The starting design is a small helical protein, a minibinder of 84 residues, set against a WH1 domain-containing protein from Lophotrochozoa. It lays its second and third helices across the target, the second covering a patch of strands and the third running beside neighbouring loops. All of this is computed: a model predicts the structures and scores the interfaces, and nothing here has been measured in the laboratory.

Target sequence: RLWAELFEVQEEDGEICWSKLSDDVVPINITCVQNNPLAIFQITAYNRHVEKIFDVKLTQPGTRITQASECFVHWKDSKLDHEWGLNFTTPTDARRFRECC
Starting binder sequence: GLSEEEIFELLIRRFRARLARAIRAFLRGDSNAFATLLSAYSNFIRKIRAVGDEDDERAERAEERIERRFERAIEFVRRRRRAQ

Modelled complex:
């Protein structure tokens, strides 16, 4: 089970602004919801109140997952002008995420 | 006008100033430090790429300098948070 802090980016007045979506590290759920013609992974997370705070789809091939640090990965949404980021608790978990997707 | 290399040096200098400001805010208790550092990183990578071409080795080196400084800054924040 992967654990991360969740981030989204929004653009304000031509500037990139990352915002934290979670108060804490949360478990990350990854499900392959389509395998053909493209792989689609659904990434979800809930807070401690069982409210869904993250629900994004990642399509492969085609999504470039960038690793900005040992523990932080980010990628652009395939359909929206949006970017998502995960700050993992360990570098191993960041690597596992990239391998899973 | 400025040369490409001069533009990259200017951008890196501005990035360092932005990081220092974010670190000072973190030390004053700003809980949003990681997001602020990440925003600075993302914005300056975009600026480097806007100046350089895809195969531009000078742009690649500038990006690496940004990445290295960013990684040091977030490691500083992480160590401080763990010590608490």
């Amino acid at each position: 089970r992967l654990w991360a802090e969740l981030f989204e980016v929004q653009e304000e007045d031509g500037e990139i602004c990352w915002s934290k979506l979670s108060d804490d590290v949360v478990p990350i759920n990854i499900t392959c919801v389509q395998n053909n013609p493209l792989a689609i992974f659904q990434i979800t997370a809930y807070n401690r109140h069982v409210e869904k705070i993250f629900d994004v789809k990642l399509t492969q091939p085609g999504t470039r997952i960038t690793q900005a640090s040992e523990c932080f990965v980010h990628w652009k949404d395939s359909k929206l002008d949006h970017e998502w980021g995960l700050n993992f608790t360990t570098p191993t978990d960041a690597r596992r995420f990239r391998e899973c997707c | 006008g400025l040369s490409e290399e001069e533009i990259f040096e200017l951008l890196i200098r501005r990035f360092r100033a932005r990081l220092a400001r974010a670190i000072r805010a973190f030390l004053r208790g700003d809980s949003n430090a990681f997001a602020t550092l990440l925003s600075a990183y993302s914005n300056f990578i975009r600026k480097i790429r806007a100046v350089g071409d895809e195969d531009d080795e000078r742009a690649e080196r500038a990006e690496e300098r940004i990445e290295r400084r960013f990684e040091r800054a977030i490691e500083f924040v992480r160590r401080r948070r763990r010590a608490q």

On helix 2 of the binder, Phe34 sits against target Phe7, Phe72 and Asn87, while Ala35 and Leu38 cover target Trp18, with Leu38 also reaching target Phe72. The side chains of Ser39 and Asn43 hydrogen-bond to the target's backbone at Trp18 and Ile16. Ser42 bonds to target Trp18, and Tyr41 rests on target Ala68. Further along, Arg46 and Lys47 form salt bridges with target Glu11 and Glu15. On helix 3, Phe70 also meets target Ala68, Arg78 lies against target Cys71, and Arg81 pairs with target Glu5. Glu71 is less comfortable, since it sits close to target Glu70, which carries the same charge.

The first step makes two swaps on helix 2, Ser39Asp and Tyr41Trp. Ser39 holds the backbone of target Trp18 through its side chain, and Tyr41 lies on target Ala68. Together the swaps are predicted to destabilize the complex by a large margin, so the starting design stays the best design so far. The model finds no placement it trusts for either new residue. Asp39 puts a negative charge where a small neutral side chain sat, which may be part of the problem, but the two swaps can't be separated.

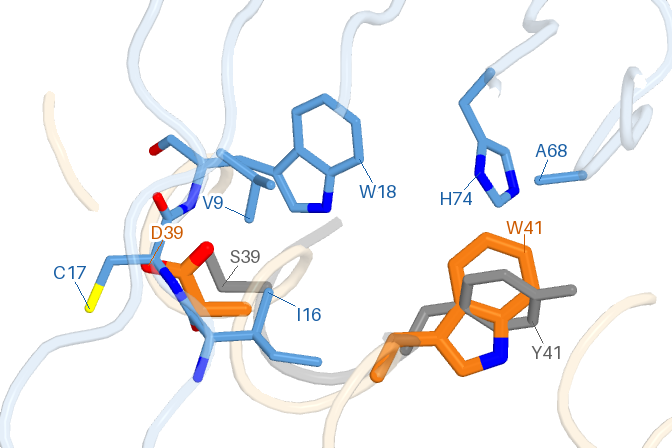
Ser39Asp and Tyr41Trp laid onto the earlier pose, with the old side chains in gray, the new ones in orange and target Val9, Ile16, Cys17, Trp18, Ala68 and His74 in blue. Only one of the repeated predictions is pictured each time, with dashes for its possible hydrogen bonds; the text goes by what most predictions agree on, which may be fewer bonds.

Next comes Glu75Asn on helix 3, which trades a negative charge for a neutral polar group. Glu75 has no lasting contact with the target. Predicted binding is essentially unchanged, and the swap isn't kept. Asn75 finds no lasting contact either, which fits the flat result.

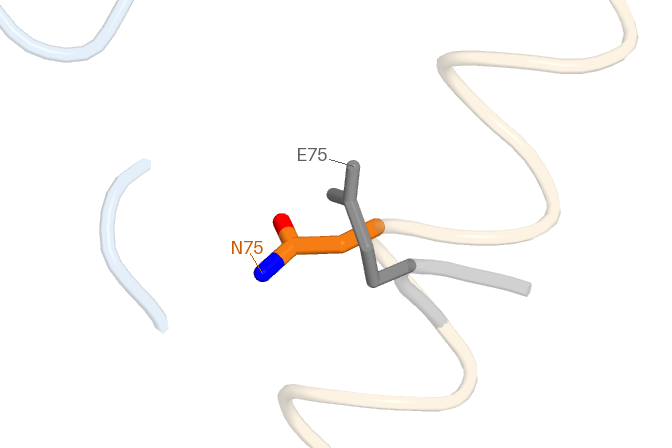
Glu75Asn on helix 3, where no target residue is close enough to be drawn.

The third step is Ala35Thr on helix 2. Ala35 is a small residue lying against target Trp18. The swapped design is predicted to bind more tightly, a plain gain, and becomes the best design so far. Thr35 still covers target Trp18 and now also meets target Phe7 and Ser19. Its slightly larger side chain probably fills space that alanine leaves open.

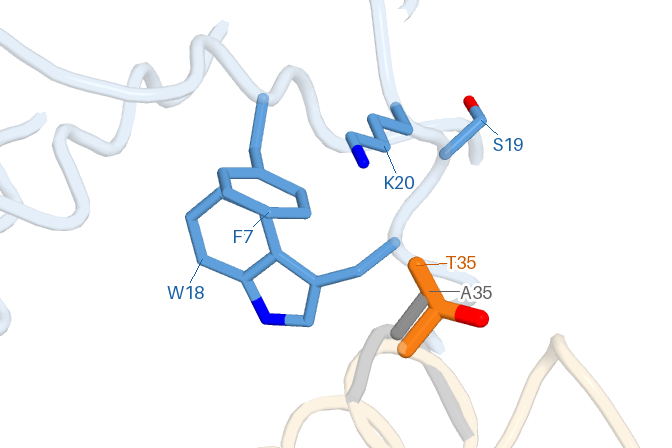
Ala35Thr beside target Phe7, Trp18, Ser19 and Lys20.

Arg46Gly follows, removing a whole side chain from helix 2. Arg46 forms a salt bridge with target Glu11 and lies along target Ile16. The design falls far behind in the prediction, and Arg46 stays. Gly46 keeps no lasting contact, and the bond between the binder's Asn43 and target Glu15 goes too. With only one swap made, the likely reason is the loss of a positive charge facing Glu11.

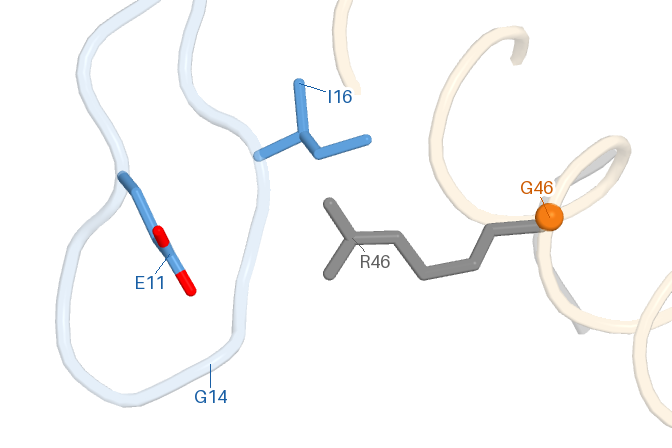
Arg46Gly beside target Glu11, Gly14 and Ile16.

The fifth step pairs Thr35Phe with Asn43His. Thr35 touches target Phe7, Trp18 and Ser19; Asn43 bonds to target Glu15 and to the backbone of Ile16. The pair is predicted to impair binding severely, and neither swap is carried forward. The binder settles in a different pose, with Phe35 against target Val9, Phe72, His74 and Glu83, and His43 only grazing target Asn87. The large ring may not fit where threonine sits, though His43 could share the blame.

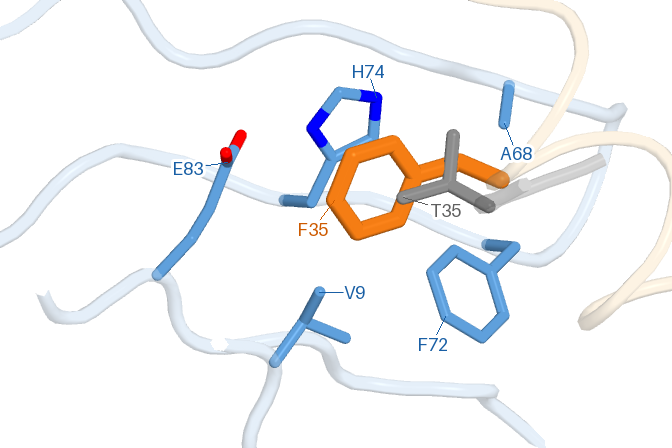
Thr35Phe, with the old binder laid onto the new pose, near target Val9, Ala68, Phe72, His74 and Glu83.

Tyr41Thr and Arg46Phe are tried together next. Tyr41 rests on target Ala68, and Arg46 again holds target Glu11 while lying along Ile16. Predicted binding is much weaker, and the best design so far stands. Neither new side chain gets a placement the model trusts. Phe46 cannot offer the positive charge that Glu11 meets in arginine, a likely part of the loss; what Thr41 contributes is unclear.

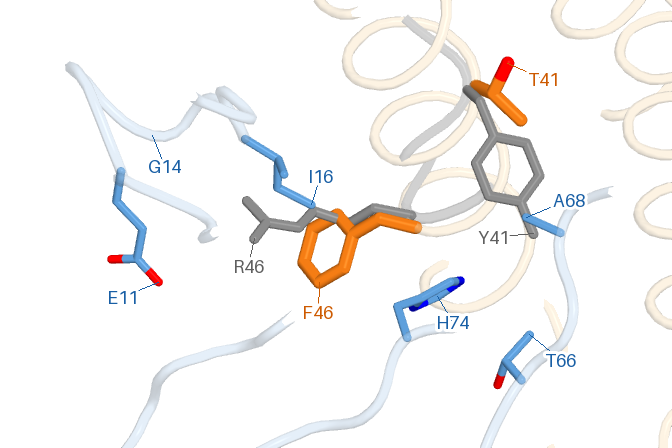
Tyr41Thr and Arg46Phe near target Glu11, Gly14, Ile16, Thr66, Ala68 and His74.

The seventh step joins Phe34Asp to Lys47Asn. Phe34 lies among target Phe7, Phe72 and Asn87, whereas Lys47 makes only slight contact with target Glu15. This design comes out far behind in the prediction and is dropped. Asp34 does form a salt bridge with target Lys20, but it also sits near the like-charged Glu5, and Asn47 touches nothing steadily. Elsewhere, Thr35 loses target Trp18 and Ser19. Putting a charge where an aromatic ring met other rings is a plausible cause, though the swaps come as a pair.

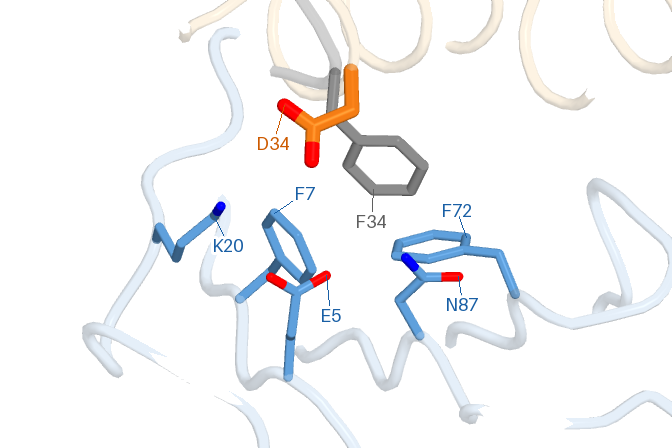
Phe34Asp among target Glu5, Phe7, Lys20, Phe72 and Asn87.

Now helix 3 takes Glu71Ala and Arg78Asn. Glu71 touches target Ser69 with its like charge close to target Glu70, and Arg78 has only a light hold on target Cys71 and Thr89. The pair is predicted to stabilize the complex, a plain improvement, and both swaps are carried forward. Ala71 keeps its contact with Ser69, Asn78 hydrogen-bonds to target Asn87, and the binder's Tyr41 gains a bond to target His74. Removing the repulsion near Glu70 probably helps, but the share due to each swap is unknown.

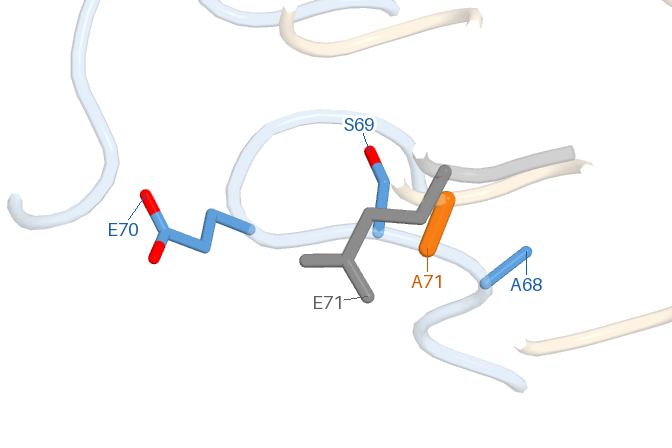
Glu71Ala beside target Ala68, Ser69 and Glu70.

Leu38Val and Ala71Gln make up the ninth step. Leu38 now touches target Phe7, Trp18 and Phe72, and its backbone bonds to Trp18; Ala71 sits on target Ser69. Together they are predicted to weaken binding greatly, so both positions revert. Val38 loses Phe7 and the backbone bond, while Gln71 still meets Ser69. Some contacts are gained and others lost around them, and nothing in the pattern shows which swap does the harm.

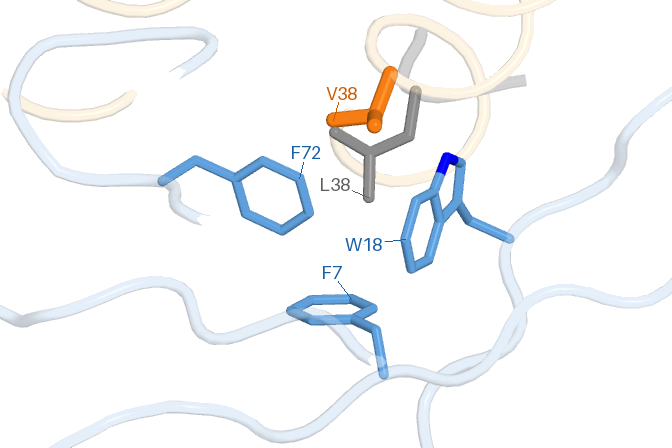
Leu38Val beside target Phe7, Trp18 and Phe72.

Ser39Thr is a small change, adding one methyl group to a residue whose side chain bonds to the backbone of target Trp18. The swap is predicted to bind more weakly, a plain loss, and serine remains. Thr39 makes the same hydrogen bond, so the contacts don't explain the drop.

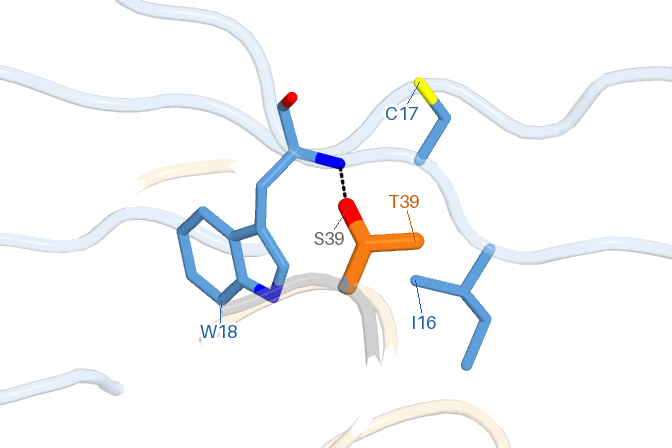
Ser39Thr beside target Ile16, Cys17 and Trp18.

Leu38Phe arrives with Ser42Lys. Leu38 covers target Phe7, Trp18 and Phe72, and Ser42 lies on target Ile16 and hydrogen-bonds to Trp18. The outcome is a large predicted loss of stability in the complex, and the best design so far is unchanged. The model can't place either residue with confidence. Both new side chains are bigger than the ones they replace, so crowding is a reasonable guess, with no way to say at which position.

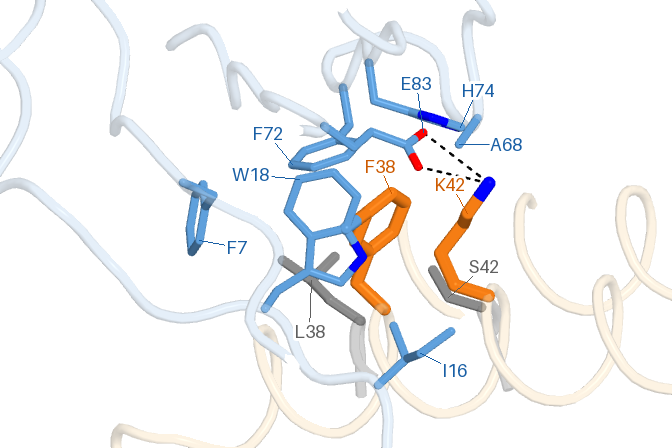
Leu38Phe and Ser42Lys near target Phe7, Ile16, Trp18, Ala68, Phe72, His74 and Glu83.

The twelfth step combines Leu38Ile with Arg82His. Leu38 has the contacts just described, and Arg82 on helix 3 hydrogen-bonds to the backbone of target Phe88 and Thr89. Predicted binding is far weaker, and neither swap is kept. Ile38 still meets all three target rings but loses its backbone bond to Trp18. His82 touches Thr89 without either of arginine's hydrogen bonds, a loss that may matter, though the step doesn't isolate it.

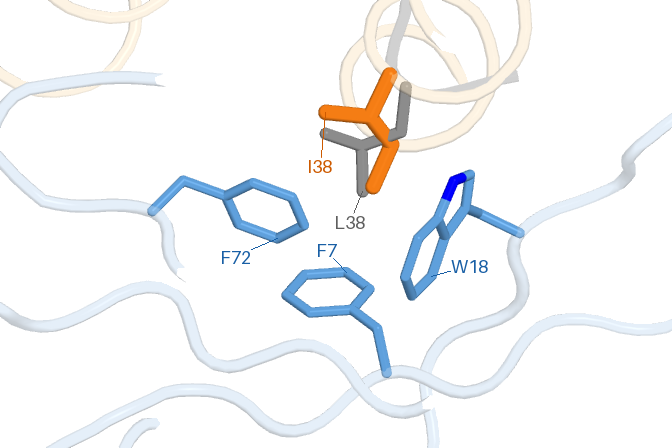
Leu38Ile beside target Phe7, Trp18 and Phe72.

Ser39Thr returns, this time with Arg49Asp. Ser39 still bonds to the backbone of target Trp18, and Arg49 has no steady contact. The pair comes out plainly behind in the prediction and is set aside. Thr39 again keeps the bond and Asp49 touches nothing steadily, but Tyr41 loses its bond to target His74. The drop matches the earlier one for Ser39Thr in kind, and its cause is no clearer.

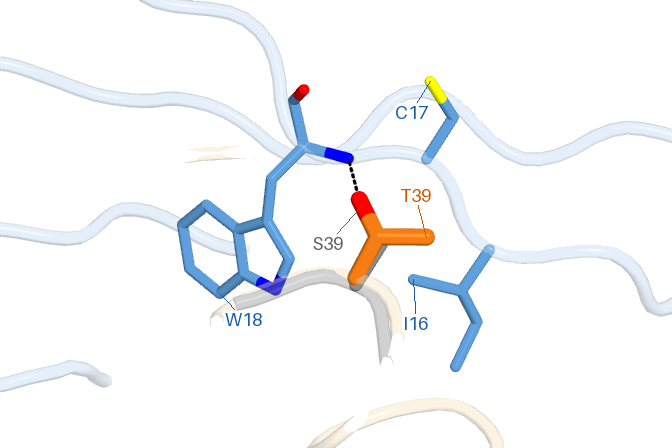
Ser39Thr, from the design that also carries Arg49Asp, beside target Ile16, Cys17 and Trp18.

Leu38Tyr and Arg82Tyr come next, putting an aromatic ring in place of the leucine on target Phe7, Trp18 and Phe72, and another in place of the arginine bonded to the backbone of Phe88 and Thr89. They are predicted to impair binding badly, and both are rejected. Neither tyrosine finds a trusted placement. Tyr82 lacks arginine's charge and reach, but the harm could come from either position.

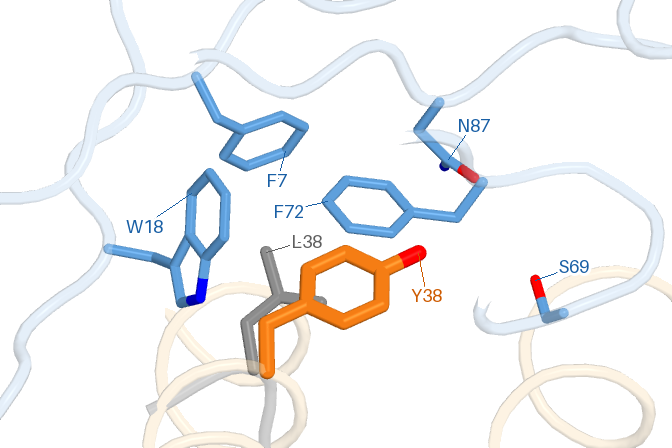
Leu38Tyr near target Phe7, Trp18, Ser69, Phe72 and Asn87.

Leu38Ala then stands alone, cutting the same leucine back to a single methyl group. The prediction barely moves, and leucine stays. Ala38 touches only Trp18, losing Phe7, Phe72 and the backbone bond, while Phe34 picks up Phe72. That new contact may offset the loss. It also suggests that losing leucine's contacts is not, by itself, enough to ruin the interface.

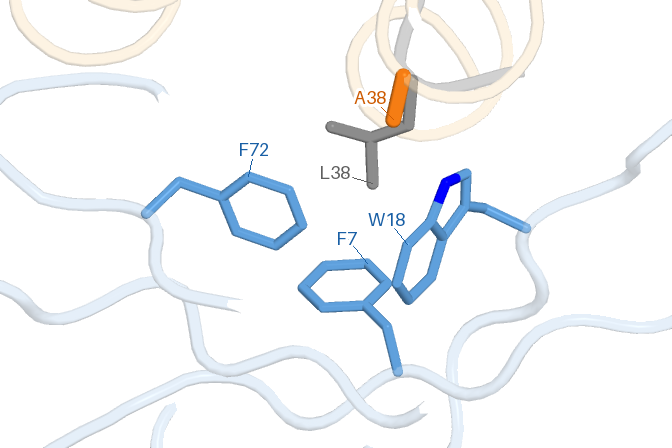
Leu38Ala beside target Phe7, Trp18 and Phe72.

Ile74Thr and Glu75Asn change neighbouring residues on helix 3. Ile74 lies against target Ser69, and Glu75, which now reaches the target, sits by the like-charged Glu70. The pair is predicted to improve binding plainly, and it enters the best design so far. Thr74 hydrogen-bonds to Ser69, Asn75 still touches Glu70, and the binder's Arg79 forms a salt bridge with Glu70. Less negative charge beside Glu70 is a likely reason. Glu75Asn alone made no difference in an earlier version, so the gain may depend on Ile74Thr or on the changed surroundings.

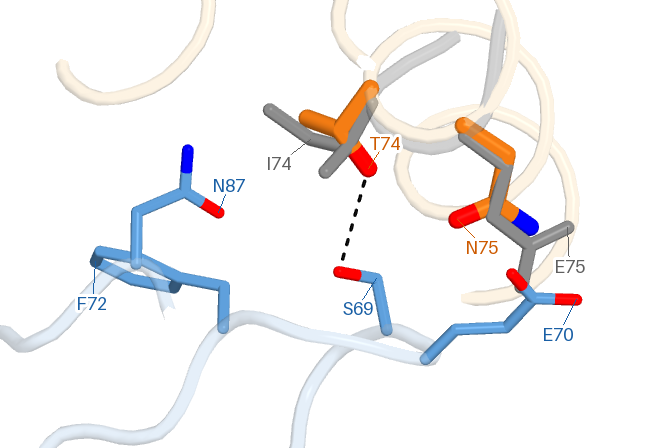
Ile74Thr and Glu75Asn near target Ser69, Glu70, Phe72 and Asn87.

That design is the overall best. It carries Ala35Thr, Glu71Ala, Ile74Thr, Glu75Asn and Arg78Asn, and it is predicted to bind far more tightly than the start.

Final binder sequence: GLSEEEIFELLIRRFRARLARAIRAFLRGDSNAFTTLLSAYSNFIRKIRAVGDEDDERAERAEERIERRFARATNFVNRRRRAQ

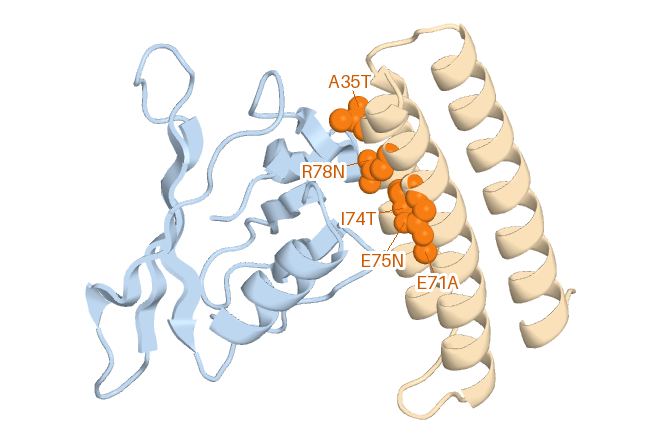
The whole final complex, with the target in pale blue, the binder in pale orange and the side chains that differ from the start as orange spheres.

For this target, the predictions favor a helix 2 that matches its strand patch closely. The clearest need is a positive charge at position 46 facing target Glu11, since glycine alone costs a great deal there. Position 35 favors threonine over alanine, and phenylalanine fails there in company with another swap. Position 39 favors serine, as even threonine loses ground. An aromatic residue at 34 suits target Phe7, and aspartate looks like a poor choice, though it was tried only alongside a second change. Position 38 tolerates alanine as well as leucine; valine, isoleucine, phenylalanine and tyrosine all appear in failed pairs, so their own effects remain open. Keeping Tyr41, Ser42 and Asn43 is the cautious choice for the same reason.

On helix 3, the predictions favor small or neutral polar residues at 71, 74, 75 and 78, near target Ser69, Glu70 and Asn87, and they give good reason to avoid negative charge beside Glu70. Arg79 and Arg81 pair with target Glu70 and Glu5, and Arg82 holds the backbone at Phe88 and Thr89. These arginines look worth keeping, although 79 and 81 were never varied and 82 was changed only together with position 38.